An aspartate in a short loop between two helices marked the binding site on the target, the cell division protein ZapA from Thermotogaceae. The binder was a 125-residue nanobody (VHH), numbered here sequentially along its chain. Every structure and binding outcome was computed, and none came from a measurement.

Target sequence: MKRTLVLKLGDKSYELSADVPEEFVLAVVNRIQNQFAQIKNNSSDASIDEILVVMLANSVLNEIQYEETISKITNKLKAFMNLKR

Starting nanobody: QVQLQESGGGLVQAGGSLRLSCTTSGFTFSKSNMSWFRQAPGEEREFVGEIYKNGGSTRYADSVKGRFTISRDNAKNTFYLQMNSLKTEDTAVYYCARIIVYSDGGIFLSPRGPWGQGTQVTVSS

Here is the predicted structure of the unmutated complex.
């Protein structure tokens, strides 16, 4: 099911289209807008693009770290299952 | 119009201590996150640590953690770097900077300046 969402960042708005469950779309919009507002309120002269670069970089870092954690858990499970053989 | 002035550097033997100061003007200091950077000759400027605006939450580079302490005095628009147990590898010009984009993540936007003249710290063996 396609849906349209509006992402408000400061005084700019962006219309996005998504073909994912509504639950995830709402979570994405809310998380981005809340993180942006928090950084904006804690920053003096930051432009929208400067804030977005920092948000994007940290989001990718978190994704990489989550992937690493999943890999470690998966390897430990495989090793445990091999020892039981 | 933003001005940052570092002071307190000098020559000290390894194991010694120094306290650096950064006096600021041209922005609302009490609402700003502040940071220390350092640069040795022929090297890029390196993050040392930062202090958050709201009451002094701090974060440090691994190379200085446990030896350096950052503090701030909002009434004086000044913040400090207390350096203890100094090592020869701490030799550098130390700069203070305002963090324009604060994030509690591990990645931040590098300060765009202006940079002050810095204060030289030299640690002899």
């Amino acid at each position: 099911m396609k849906r349209t969402l509006v992402l408000k960042l400061g005084d700019k708005s962006y219309e996005l289209s998504a073909d994912v469950p509504e639950e995830f779309v709402l979570a994405v919009v809310n998380r981005i807008q809340n993180q942006f507002a928090q950084i904006k309120n804690n920053s003096s002269d930051a432009s929208i693009d400067e804030i977005l670069v920092v948000m994007l970089a940290n989001s990718v870092l978190n994704e990489i770290q989550y992937e690493e954690t999943i890999s470690k858990i998966t390897n430990k499970l495989k090793a445990f299952m091999n020892l039981k053989r | 119009q933003v001005q940052l002035q570092e002071s307190g550097g000098g020559l000290v033997q390894a194991g010694g201590s120094l306290r650096l100061s950064c006096t600021t003007s041209g922005f609302t200091f009490s609402k700003s996150n502040m940071s220390w950077f350092r640069q040795a000759p022929g090297e890029e400027r390196e993050f040392v640590g930062e202090i958050y605006k709201n009451g002094g939450s701090t974060r440090y580079a691994d190379s200085v953690k446990g030896r350096f302490t950052i503090s701030r005095d909002n009434a004086k628009n000044t913040f400090y770097l207390q350096m203890n147990s100094l090592k020869t590898e701490d030799t550098a010009v130390y700069y203070c900077a305002r963090i324009i984009v604060y994030s509690d993540g591990g990645i931040f936007l590098s300060p765009r300046g202006p940079w002050g003249q810095g204060t030289q710290v030299t640690v002899s063996s």

In the starting model, the binder's CDR3 made most of the contacts. Its R98 formed a salt bridge with that aspartate, target D45, and its R112 formed another with target E50. Binder I100, V101, I107 and L109 supplied nonpolar packing, while Y52 in CDR2 hydrogen-bonded to target N42. Each design was compared with its parent, the best nanobody up to that point.

## Design 1: I107M

The binder bearing I107M was predicted to stick to the target worse than the parent. The isoleucine had rested against target A57 and L61, with a backbone hydrogen bond to target N58. The variant could not be placed reliably, but flexible methionine may have suited this helical surface less well than a compact, branched side chain.

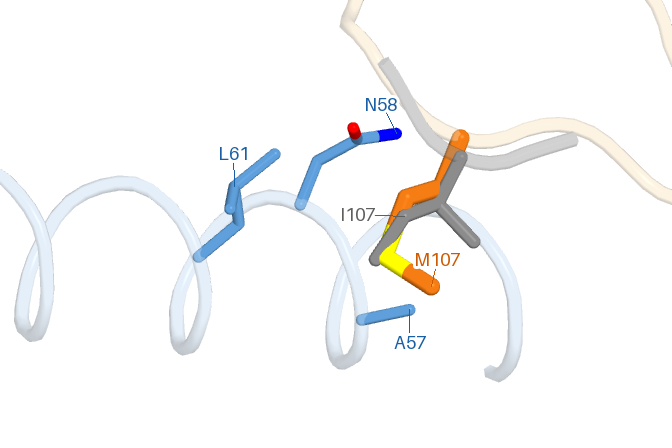
Binder swap I107M beside target A57, N58 and L61, with the old side chain in gray, the new in orange and target residues in blue. The close-ups each come from a single predicted structure, whose polar contacts are dashed; only those that persist from model to model count as bonds in the text.

## Design 2: R98T+I107M

For R98T+I107M, the computed effect on binding was unfavorable, and no dependable pose emerged. Short, uncharged threonine could not reproduce the arginine's salt bridge to target D45, although its cost was unclear because I107M had been unfavorable alone.

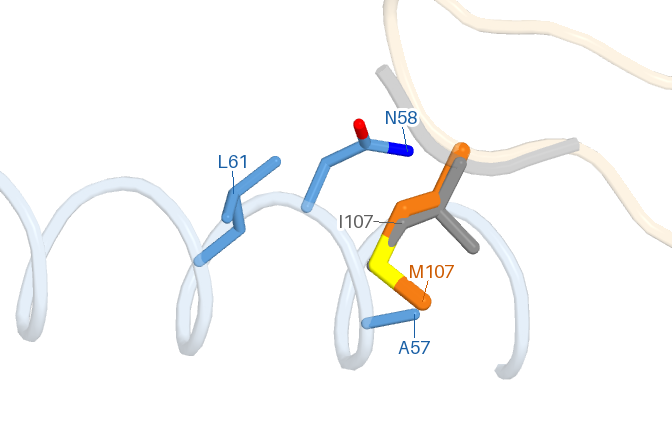
The I107M swap with target A57, N58 and L61.

## Design 3: Y102V+G105H

The binder bearing Y102V+G105H was expected to engage the target about as tightly as the parent, which was retained. Both original residues had only grazed ZapA. The valine packed against target N42 and made a backbone hydrogen bond to target S43, and the histidine lay against target N58. These gains were possibly offset, since binder R98 lost its salt bridge and binder G106 its backbone hydrogen bond to target N58.

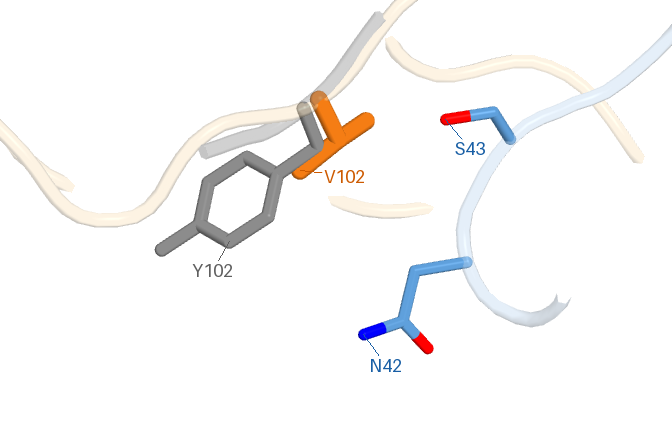
The Y102V swap with target N42 and S43.

## Design 4: R98K+G106N

Taking on R98K+G106N improved predicted binding, and this design became the parent. Lysine kept the salt bridge to target D45, and asparagine kept the backbone hydrogen bond to target N58. Elsewhere, binder S103 gained packing against target I39, while binder I100 lost a backbone hydrogen bond to target S43. CDR3 may have settled into a better fit, but neither swap could be credited alone.

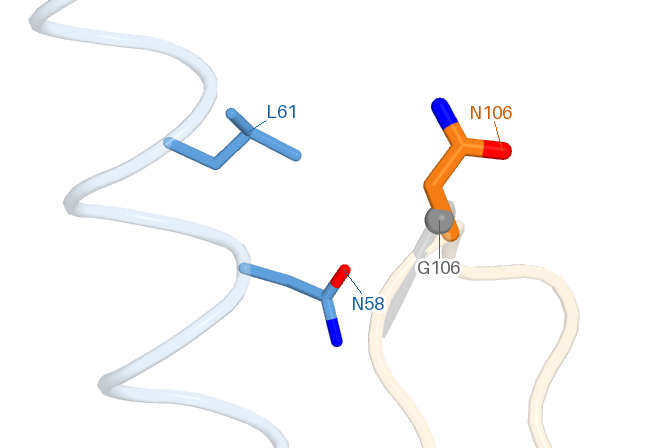
The G106N swap with target N58 and L61.

## Design 5: G105L+F108R

Predicted binding placed G105L+F108R above the parent, and both swaps were carried forward. Leucine packed against target N58, which the glycine had only brushed, whereas binder position 108 made no lasting contact before or after. Added surface against the helix was a plausible explanation, though the swaps were not tested separately.

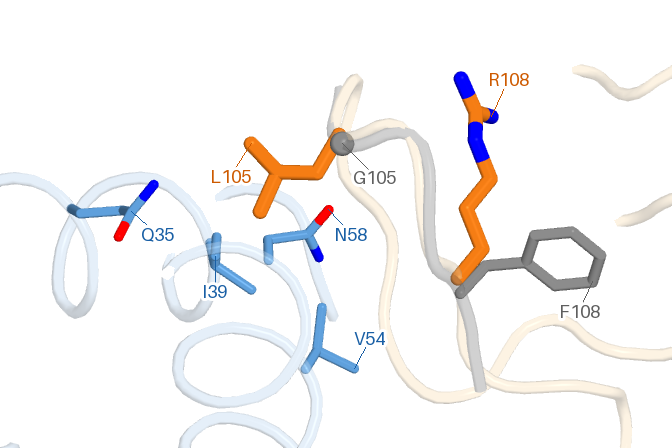
The G105L+F108R swaps with target Q35, I39, V54 and N58.

## Design 6: I107F

Following I107F, the nanobody was predicted to bind less tightly. Like isoleucine, phenylalanine contacted target A57, N58 and L61 and kept the backbone hydrogen bond, and binder N106 even gained packing against target L61. The contacts did not explain the loss; the flat ring may have been a poorer match in shape.

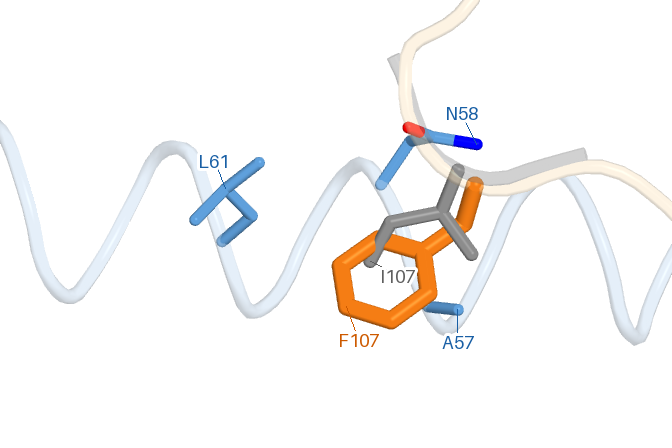
The I107F swap with target A57, N58 and L61.

## Design 7: I107S

The binder bearing I107S was modelled as sticking far worse than the parent, and its position on ZapA was uncertain. Small, polar serine presumably could not cover the nonpolar side chains of target A57 and L61 as isoleucine had.

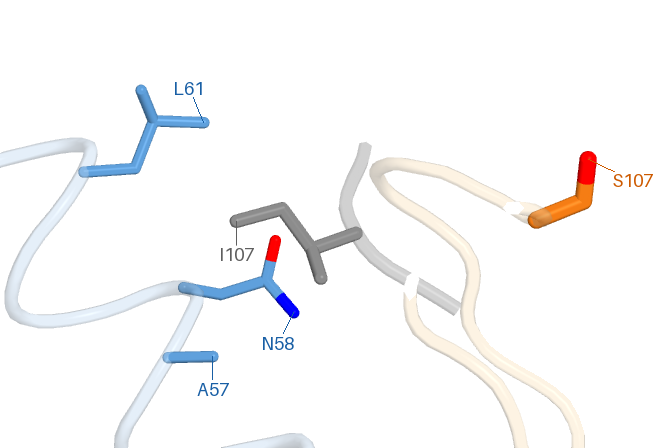
The I107S variant laid onto the parent's pose, with target A57, N58 and L61.

## Design 8: Y52R+I107G

The predicted effect of Y52R+I107G was strongly unfavorable for binding, with no trustworthy pose. The tyrosine had both packed against and hydrogen-bonded to target N42, and the isoleucine had covered target A57, N58 and L61. Glycine offered no side chain for that patch, but this pair alone could not show which swap was responsible.

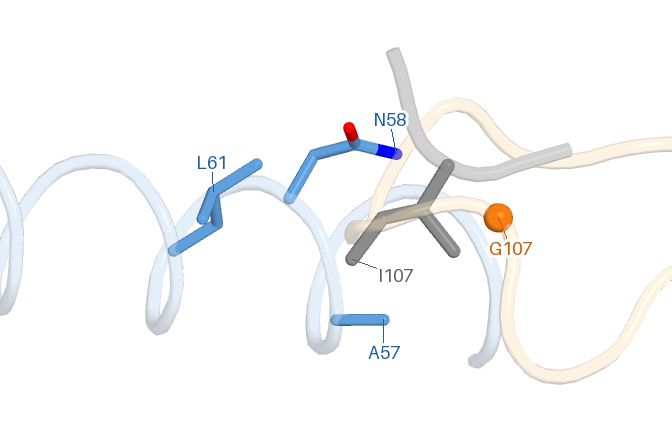
The I107G swap, with the variant laid onto the parent's pose beside target A57, N58 and L61.

## Design 9: K53W+K98R

The binder bearing K53W+K98R was expected to engage the target much less tightly than the parent. Binder K53 had hydrogen-bonded to the backbone of target N41, and binder K98 had paired with target D45. The variant gave no reliable contacts. Because arginine had formed that salt bridge in the starting design, bulky tryptophan at a polar contact was the likelier cause, though unproven.

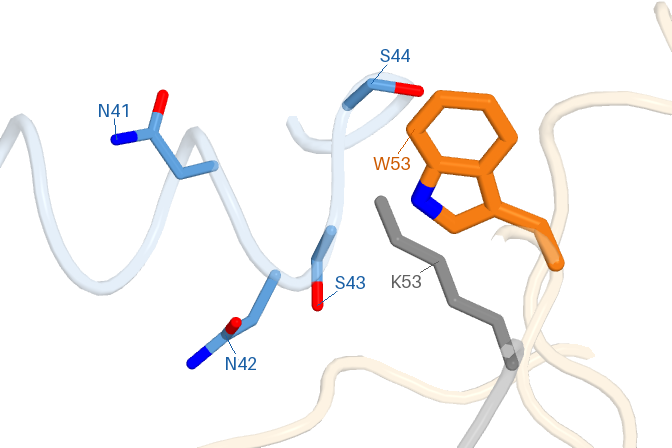
The K53W swap with target N41, N42, S43 and S44.

## Design 10: Y102K+R112F

Taking on Y102K+R112F brought a large loss of predicted binding. In the parent, binder Y102 lay against target N42 with a backbone hydrogen bond to target S43, and binder R112 paired with target E50. The variant could not be positioned with confidence; losing the ring, losing the charge pair or accommodating the new side chains could each have contributed.

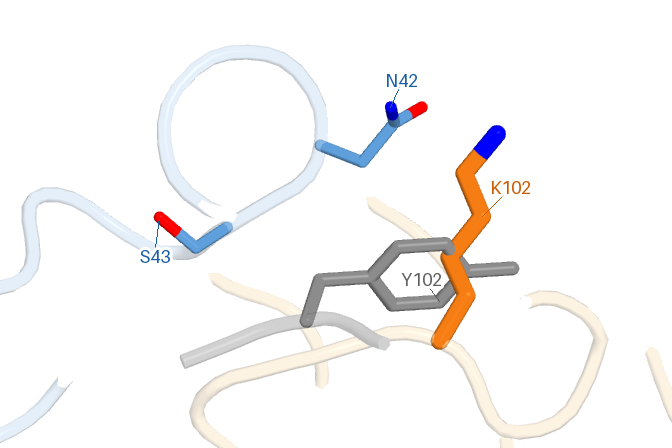
The Y102K swap with target N42 and S43.

## Design 11: R112N

Computed binding put R112N about level with the parent, and the swap was not kept. The salt bridge to target E50 disappeared, and asparagine made no stable contact in its place. That charge pair apparently contributed little, so its loss alone was unlikely to explain design 10.

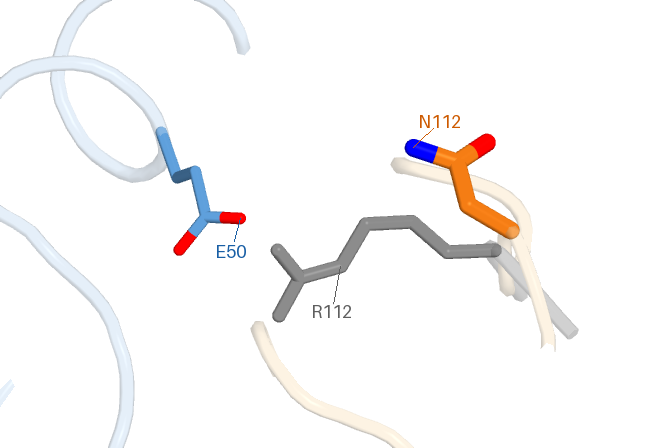
The R112N swap with target E50.

## Design 12: V101D+L105S

Following V101D+L105S, modelled binding was far weaker. The valine had packed against target E50, I51 and V54, whereas aspartate only skimmed target N42, S43 and V54. Serine scarcely reached target N58, where leucine had packed. The pose shifted: binder L109 gained contact with target V54, while binder N33 and Y52 lost their hold on target N42. A negative charge probably suited neither the nonpolar patch nor nearby target E50, although L105S may have shared the cost.

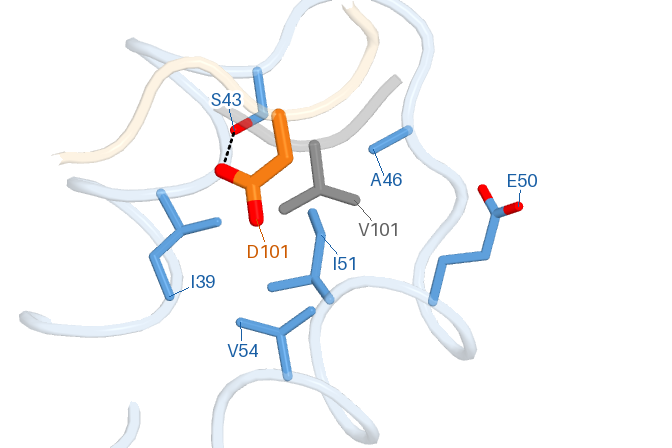
The V101D swap with target I39, S43, A46, E50, I51 and V54.

## Design 13: N33S+Y102P

The binder bearing N33S+Y102P was predicted to stick less well than the parent. In CDR1, serine lost the asparagine's hydrogen bond to the backbone of target N42. Proline packed against target N42 and S43 but lacked the tyrosine's backbone hydrogen bond to the latter. Binder Y52 and S103 also lost their contacts with target N42 and I39, respectively. Rigid proline, which has no backbone NH, may have distorted CDR3, but its effect was not isolated.

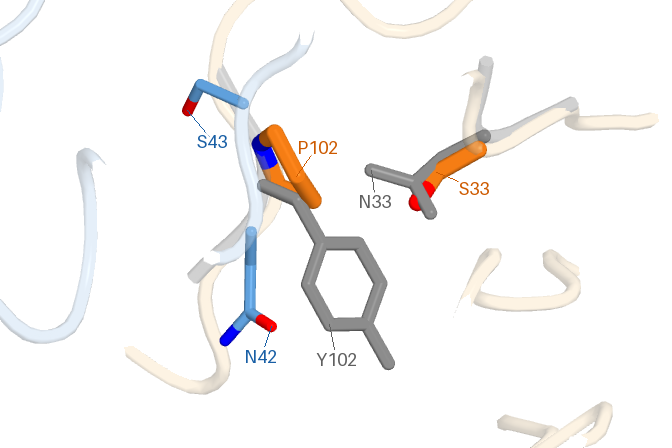
The N33S+Y102P swaps with target N42 and S43.

## Design 14: I107G

For I107G alone, the computed effect on binding was strongly unfavorable, and no convincing pose was found. Removing the side chain that covered target A57, N58 and L61, perhaps also loosening the loop, was enough to give a loss like that of design 8.

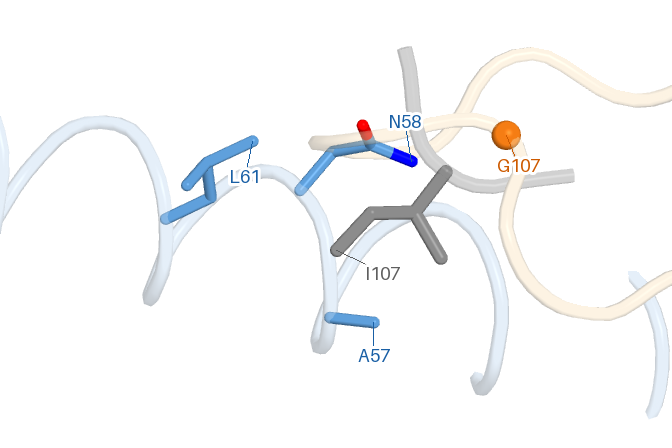
The I107G variant laid onto the parent's pose, with target A57, N58 and L61.

## Design 15: Y52R+K98R

The binder bearing Y52R+K98R was expected to engage ZapA about as tightly as the parent, which stayed in place. Binder R52 only grazed target N42, giving up the tyrosine's hydrogen bond and packing, while binder R98 preserved the salt bridge to target D45. Tolerance of this pair pointed further toward I107G and K53W as the causes of the losses in designs 8 and 9.

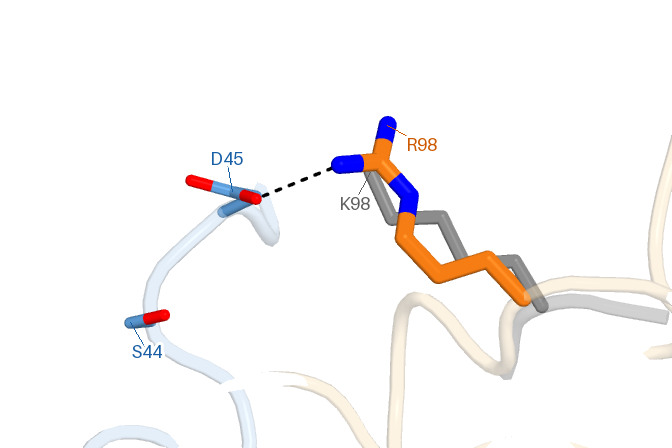
The K98R swap with target S44 and D45.

## Design 16: N33S

Taking on N33S alone improved predicted binding, and the swap was kept. Serine gave up the hydrogen bond to the backbone of target N42 and made no persistent contact, so the contacts did not account for the gain. The result implicated proline in the loss seen in design 13.

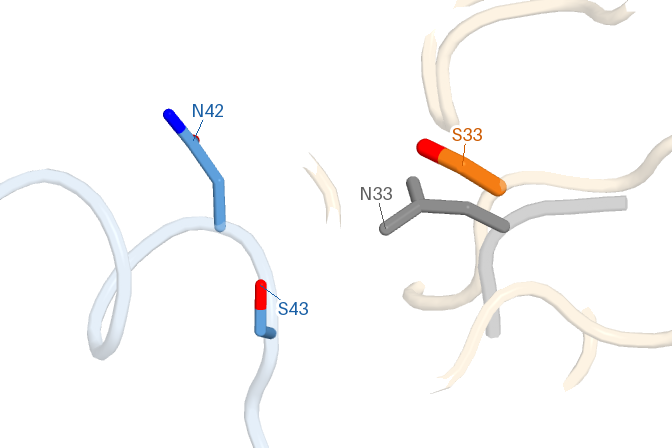
The N33S swap with target N42 and S43.

## The final nanobody

Design 16 was the best overall, differing from the start by N33S+R98K+G105L+G106N+F108R. Its predicted binding ranked far above that of the start, with moderate confidence in the modelled interface.

Final sequence: QVQLQESGGGLVQAGGSLRLSCTTSGFTFSKSSMSWFRQAPGEEREFVGEIYKNGGSTRYADSVKGRFTISRDNAKNTFYLQMNSLKTEDTAVYYCAKIIVYSDLNIRLSPRGPWGQGTQVTVSS

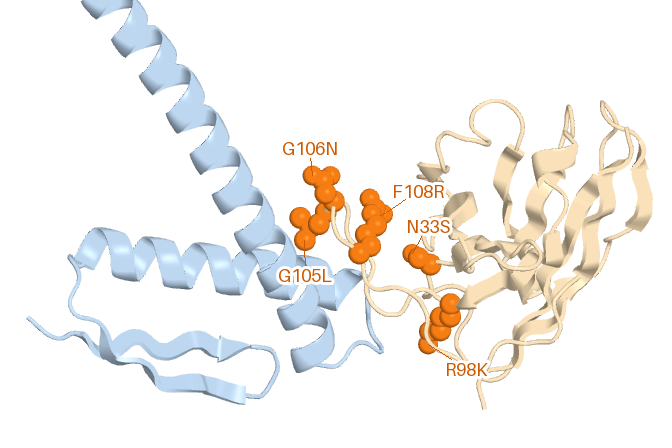
The whole final complex, with the target in pale blue, the binder in pale orange and side chains that differ from the start as orange spheres.

The predictions favored a CDR3 that laid branched, nonpolar side chains along the target helix. The clearest preference was for binder I107 against target A57, N58 and L61. Binder V101 against target E50, I51 and V54, and binder L105 against target N58, were also favored, though tested only in paired swaps. Near the target loop, either lysine or arginine at binder position 98 paired with target D45, and binder Y102 and K53 supplied hydrogen bonds. Serine was preferred to asparagine at binder position 33, while the contacts of binder Y52 and R112 appeared dispensable.

The predictions argued against methionine, phenylalanine and especially serine or glycine at binder position 107. With less certainty, they also disfavored aspartate at binder position 101, proline at 102, tryptophan at 53 and the combination Y102K+R112F.